# A minibinder against the small subunit of acetolactate synthase

The starting design was a 65-residue minibinder with one helix and three strands, set against the small subunit of a bacterial acetolactate synthase. Its helix lay along a target helix, and its first strand paired with the edge of a target sheet. All structures and binding outcomes described here were computed rather than measured.

Target sequence: MSALSHPPRHTLSLIVENRPGVLARVSSCLARRGFNIHSLAVGPTIDPGLSRITVVVESEKIEQVKKQLHKLINVIRIFELEPSKAVERETMLIRVATTPSARTEAIEVANIFKANVVDVGYNSLTFEVTGRPAKLNDLIELLRPFGVVELVKSGRIAIGRAAKSKPARIRAVG

Starting binder: SFEAARKEALEVARIIAKHNKSDDRIISIGVLDENGRLKYLFAFRKDKDGKLVKEIANIDFSKLQ

Structure prediction before any mutation:
């Protein structure tokens, strides 16, 4: 059983300079060396000069991946997030075929999964939902009887889980 | 901006597609806002030869309200 597994997936969080072309340089660095990029997401940090890139890469040689990324002048820090110690999410957009008369049933199913209606067509609905991969798969299966017209998922994003014990409340404001 | 982000996402998607050996793959690139929520989503379908064949999503979530 274990001999059939793919190369392990690793989630890396990169802090990079917020400059044109950095995402392309990171992607090229990994792709040219045969490291299979599974997903990418990029967003700002509190420092407007810095961005965070979340990369999911499949590799047997994650230390080599990190070493190559450190050679890029715009990469400031690299963190590896372990799956058991991370919160992971994907966002999915799913469009289903609905008639006006069937629309309510599709919405009720989507509401159970806390999905949002983000587009309404004459004979279709599009939902947005964020969650763990298993949650998204369950929703897809429940919506399949309506007819799935189109489905798109974002890259996975992840953050390390908080410490489980005690303490210091950091939920002071907002 | 959305258009600048779209151009960069397209460039990145082409890089990934050229070197990715898996068949019939959707490449998606998410751009997050300062709260960690999805601001833009770009998604592309590639063929098995590593060429992008369709842009299947180019969404600005700020305009979905």

Binder helix residues E11, V12, I15 and H19 covered the target helix between L23 and R32. Binder G30 and L32 made backbone hydrogen bonds to the target strand carrying L40 and V42. The remaining strands and tail rested on target T91, L93, V118, E128, V152 and S154.

Each round made replacements in the parent sequence, the best binder up to that point. Below, residues belong to the binder unless marked as the target's.

## The helix and the sheet

Round 1 combined E8L, I15W and F61S and was disfavored by the calculation. In the parent, helix residue E8 grazed the target, I15 lay against target A24, S27 and S28, and tail residue F61 covered target L93 and E128. The variant could not be placed reliably, so crowding by tryptophan and loss of the tail's ring were only possible causes.

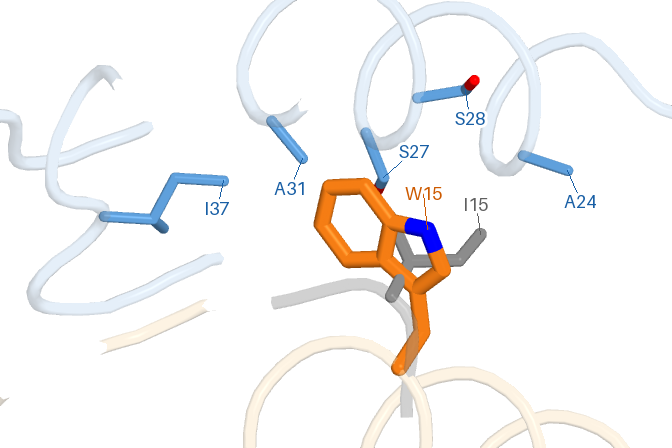
I15W near target A24, S27 and S28, with the old side chain gray, the new one orange and target residues blue. Each close-up shows one of several predicted models, with close polar atoms joined by dashes; the text goes by what most predictions agree on, which may be fewer bonds.

Round 2 tried I16R, L32I and F61M, and predicted affinity was lower. The original residues had met target I37 from the helix, target V42 from the first strand, and target L93 from the tail. No dependable pose emerged, though putting a charge beside a nonpolar target residue may have been costly.

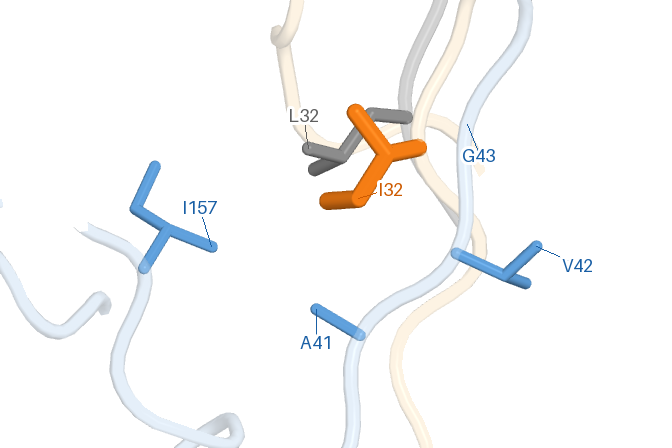
L32I, overlaid on the earlier pose, beside target A41, V42 and I157.

In round 3, K18E, G30L and L32F also lowered predicted affinity. Helix residue K18 had no lasting contact, whereas the other two positions held the strand pairing. The new arrangement was uncertain; leucine may have needed more room than the glycine site offered.

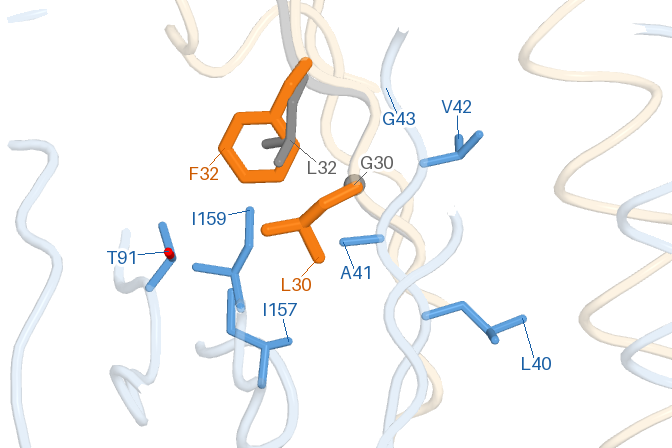
G30L and L32F with target L40, A41, V42 and I157.

Round 4 introduced D33K, L41V and I56M, one per strand, with little change in predicted affinity. Valine kept leucine's contact with target S154, and the other two positions stayed marginal. As after every tie, the parent sequence was retained.

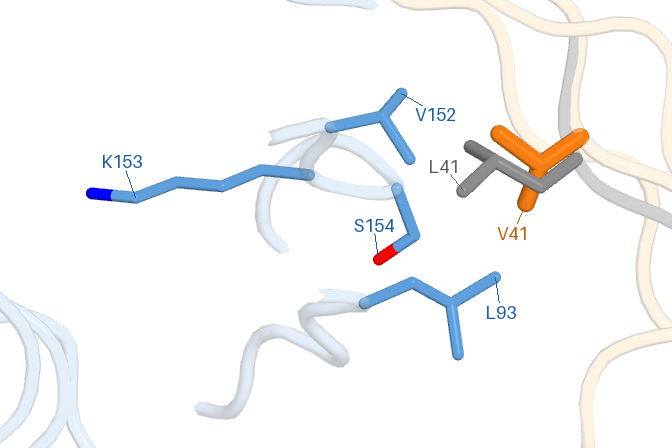
L41V near target V152, K153 and S154.

The calculation was indifferent to E8V and I15Q in round 5. On the helix, Q15 traded isoleucine's packing for a hydrogen bond to target S27, while V8 made no lasting contact. This partly polar patch seemed to accept either chemistry.

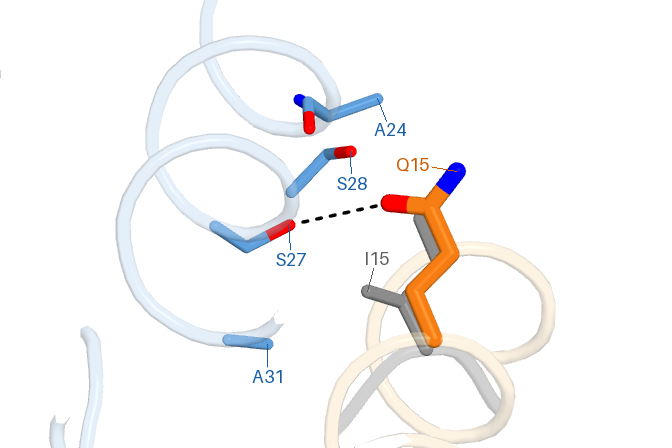
I15Q facing target A24, S27 and S28.

Round 6 paired L32F with I56V and left predicted affinity about level. F32 kept the backbone bond to target V42 and reached target A41 and I157, while V56 remained peripheral. Tolerance of the ring here pointed toward G30L as the likelier problem in round 3.

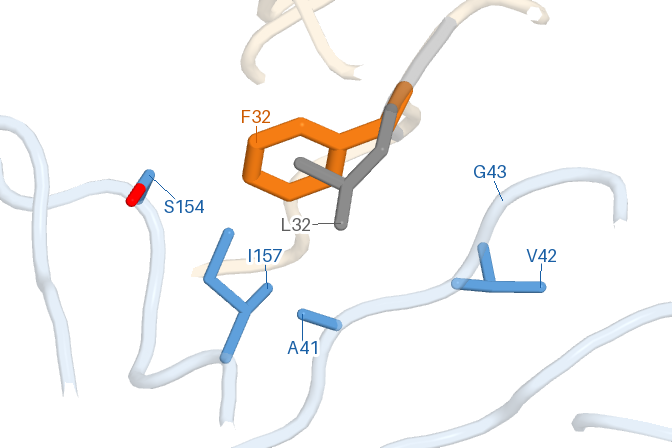
L32F beside target A41, V42 and I157.

I16V, alone in round 7, was neither favored nor disfavored. The shorter helix side chain still met target I37, suggesting that isoleucine's extra carbon was dispensable.

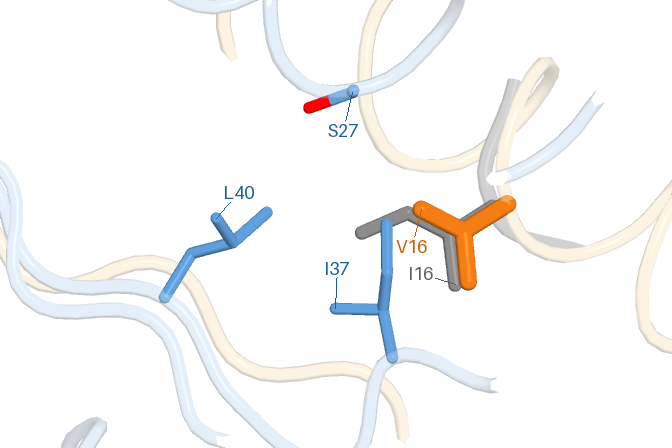
I16V with target S27, I37 and L40.

Round 8 isolated E8V, and predicted affinity hardly moved. Glutamate had skimmed target residues G21 through A24, and valine only brushed target L23, as befitted a position on the rim.

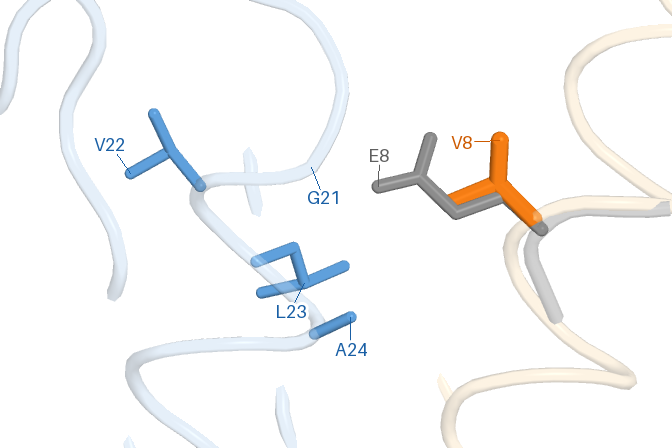
E8V near target G21, V22, L23 and A24.

## The paired strand and its neighbors

Round 9 brought G30Q, L32M and I56F, which the calculation disfavored. Both strand-pairing residues changed, along with a peripheral one, and the binder's placement became unclear. A long side chain at position 30 was again a suspect, though it was not tested alone.

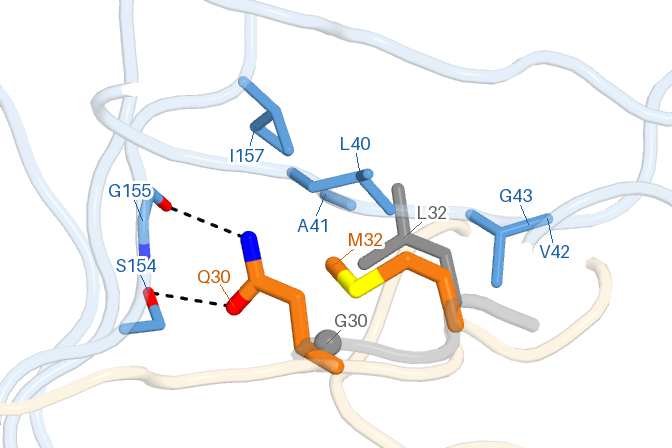
G30Q and L32M with target L40, A41, V42 and G155.

In round 10, G30S gave higher predicted affinity. Serine preserved the backbone bonds to target L40 and V42, packed against target A41 and hydrogen-bonded to the backbone of target G155. Nearby, S28 gained a backbone bond to target L40. A small side chain apparently filled the space without prying the strands apart, and G30S entered the parent sequence.

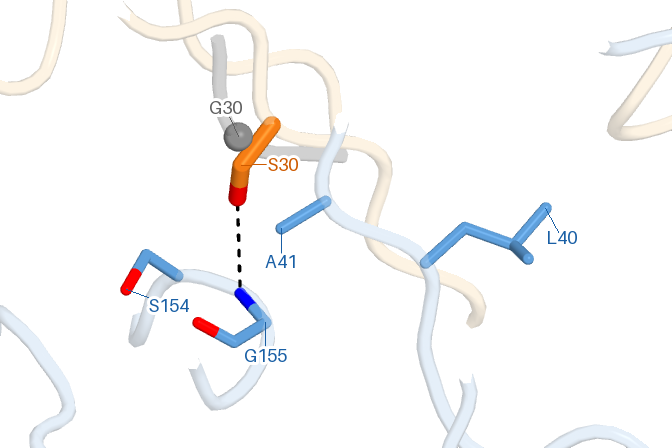
G30S among target L40, A41, S154 and G155.

Round 11 tested N20H with S30V, and predicted affinity was far lower. Loop residue N20 had hydrogen-bonded to target N36, and S30 had sat against target A41. The variant lacked a trustworthy pose. Branched valine may have been too wide, but the loop replacement could also have contributed.

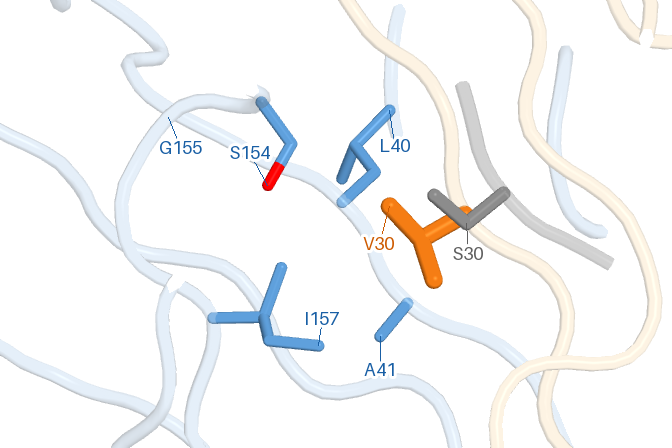
S30V near target L40, A41 and G155.

R25Y and S28K, both on the first strand, were favored in round 12. Where R25 had no stable partner, Y25 hydrogen-bonded to target N36 and the backbone of target I37. K28 kept serine's pairing with target L40, lay along target K153, S154 and G155, and bonded to the backbone of target K153 instead of G155. Lysine's long stem and polar tip seemed suited to that stretch. Either replacement could have supplied the gain, and both were carried forward.

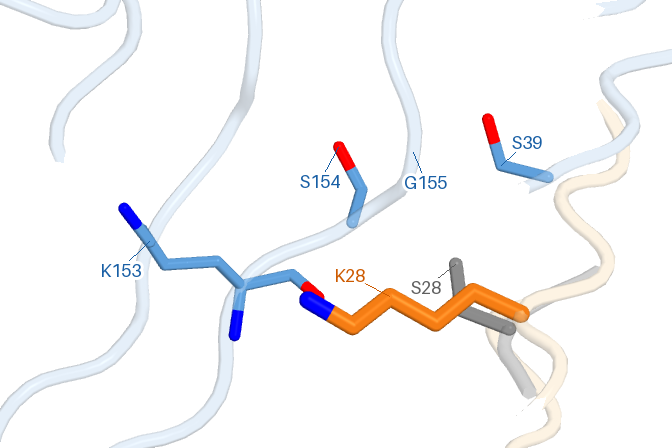
S28K alongside target K153, S154 and G155.

## The helix face, strands and tail

Round 13 combined I16T, H19F and Q65N, and predicted affinity rose. T16 touched target S27 and I37 more lightly than isoleucine had. F19 took over histidine's contacts with target A31 and R32, whose methyl group and aliphatic stem can suit a nonpolar ring. N65 stayed marginal at the tail's end, while K28 gained backbone pairing with target H38. All three replacements joined the parent sequence, their separate contributions unresolved.

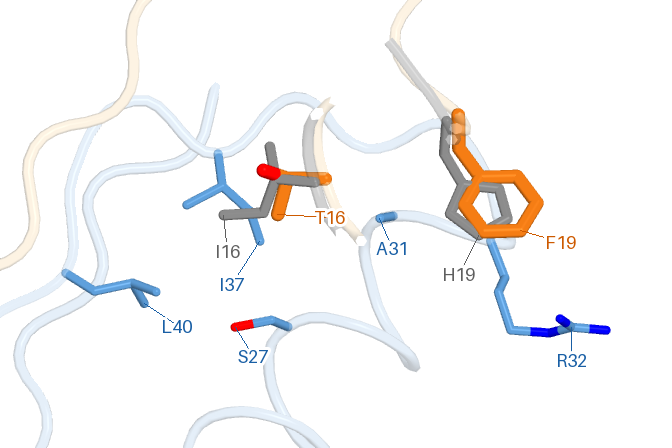
I16T and H19F facing target S27, A31, R32 and I37.

In round 14, E8P, E34R and N65D were strongly disfavored. All three sites had been at the fringe. Now P8 made no steady contact, loop residue R34 rested on target P44, and D65 approached the like charge of target E128. Repulsion or proline's disruption of the helix could have explained the loss.

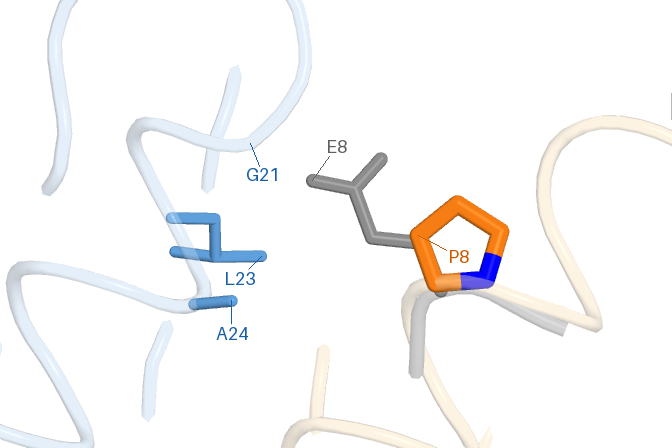
E8P near target G21, L23 and A24.

Round 15 made only K28F, and predicted affinity fell sharply. The ring packed against target H38 and K153, but the hydrogen bonds to their backbones disappeared, as did packing on target S154 and G155. Hydrophobic bulk seemed a poor substitute for lysine's flexible reach and hydrogen-bond donor.

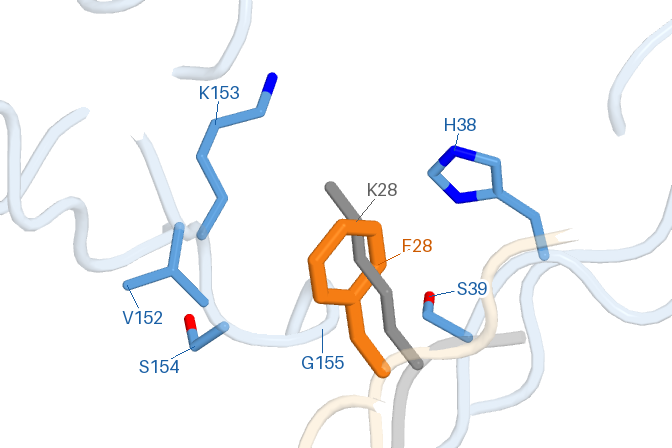
K28F with target H38, K153, S154 and G155.

The calculation favored K46F in round 16, and it was kept. Neither side chain at this second-strand position made lasting contact with the target, and N20 lost its bond to target N36. The contacts did not explain the gain.

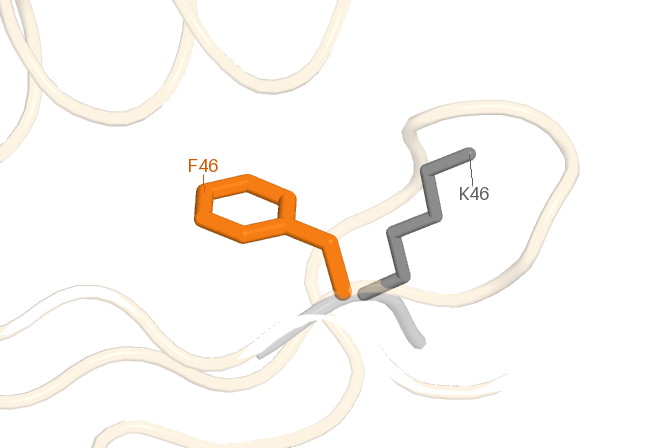
K46F, with no target residue close enough to be drawn.

Round 17 paired I15V with T16F and gave much lower predicted affinity. V15 lost isoleucine's packing on target S28. F16 kept threonine's contacts with target S27 and A31 and added target L30, I37 and L40, while V12 lost its packing on target A24. The ring may have displaced the helix despite touching more residues, although I15V could have shared the blame.

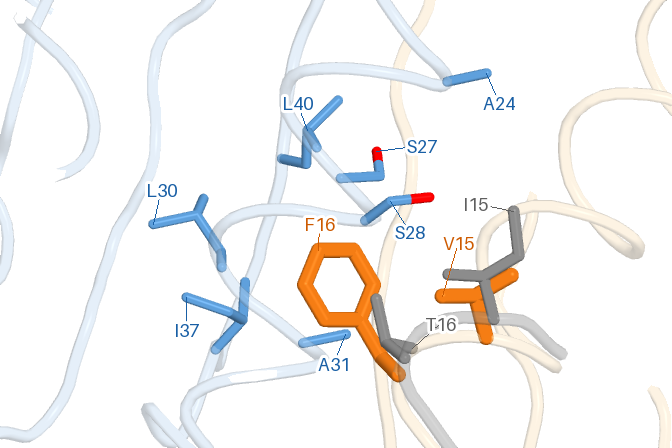
I15V and T16F near target S27, S28, L30, I37 and L40.

F19G, I27T and S30R were heavily disfavored in round 18. The parent residues had packed on target A31 and R32, target I37, and target A41, respectively. With no reliable model of the variant, lost nonpolar packing and an oversized residue at position 30 both remained plausible causes.

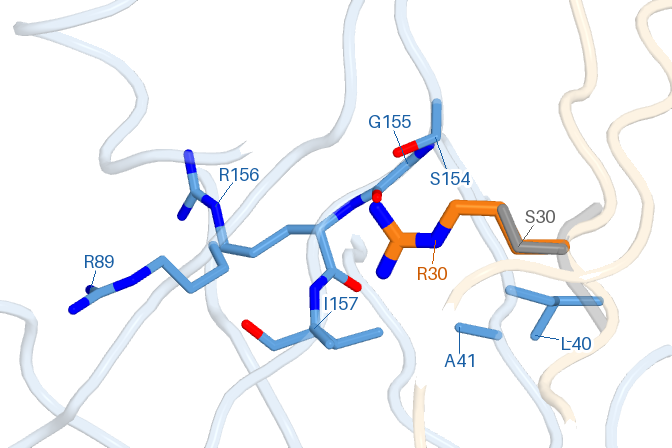
S30R, overlaid on the earlier pose, near target A41, R89, G155 and R156.

Round 19 tried I15N, L38M and L64F, leaving predicted affinity essentially unchanged. N15 loosened the helix contact with target S28, M38 still met target T91, and tail residue F64 reached target V118 as well as L93. Small gains and losses may have canceled, and the parent sequence stood.

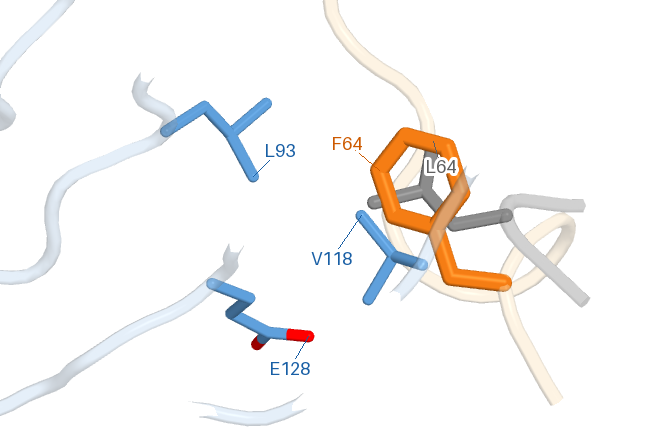
L64F beside target L93, V118 and E128.

## The whole interface

The best design carried I16T, H19F, R25Y, S28K, G30S, K46F and Q65N, and its predicted affinity was far higher than that of the starting design.

Final binder: SFEAARKEALEVARITAKFNKSDDYIIKISVLDENGRLKYLFAFRFDKDGKLVKEIANIDFSKLN

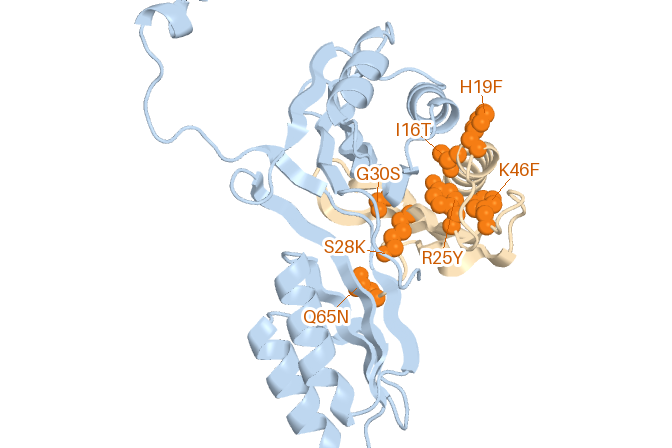
The final complex, with the target pale blue, the binder pale orange and side chains that differ from the start as orange spheres.

The predictions favored a binder whose positions 28, 30 and 32 paired through the backbone with target H38, L40 and V42. The clearest side-chain preferences at the interface were serine at 30, against target A41, and lysine at 28, along target K153 to G155. Position 32 accepted leucine or phenylalanine.

Around that strand, the favored design placed Y25 and I27 by target I37, and nonpolar V12, I15 and F19 on the target helix, with a modest side chain at 16. L38, I59, F61 and L64 gave hydrophobic cover to target T91 and L93. The predictions argued against phenylalanine at 28 and, less directly because these came in combinations, against residues larger than serine at 30, arginine or phenylalanine at 16, proline within the helix, and an acidic side chain near target E128.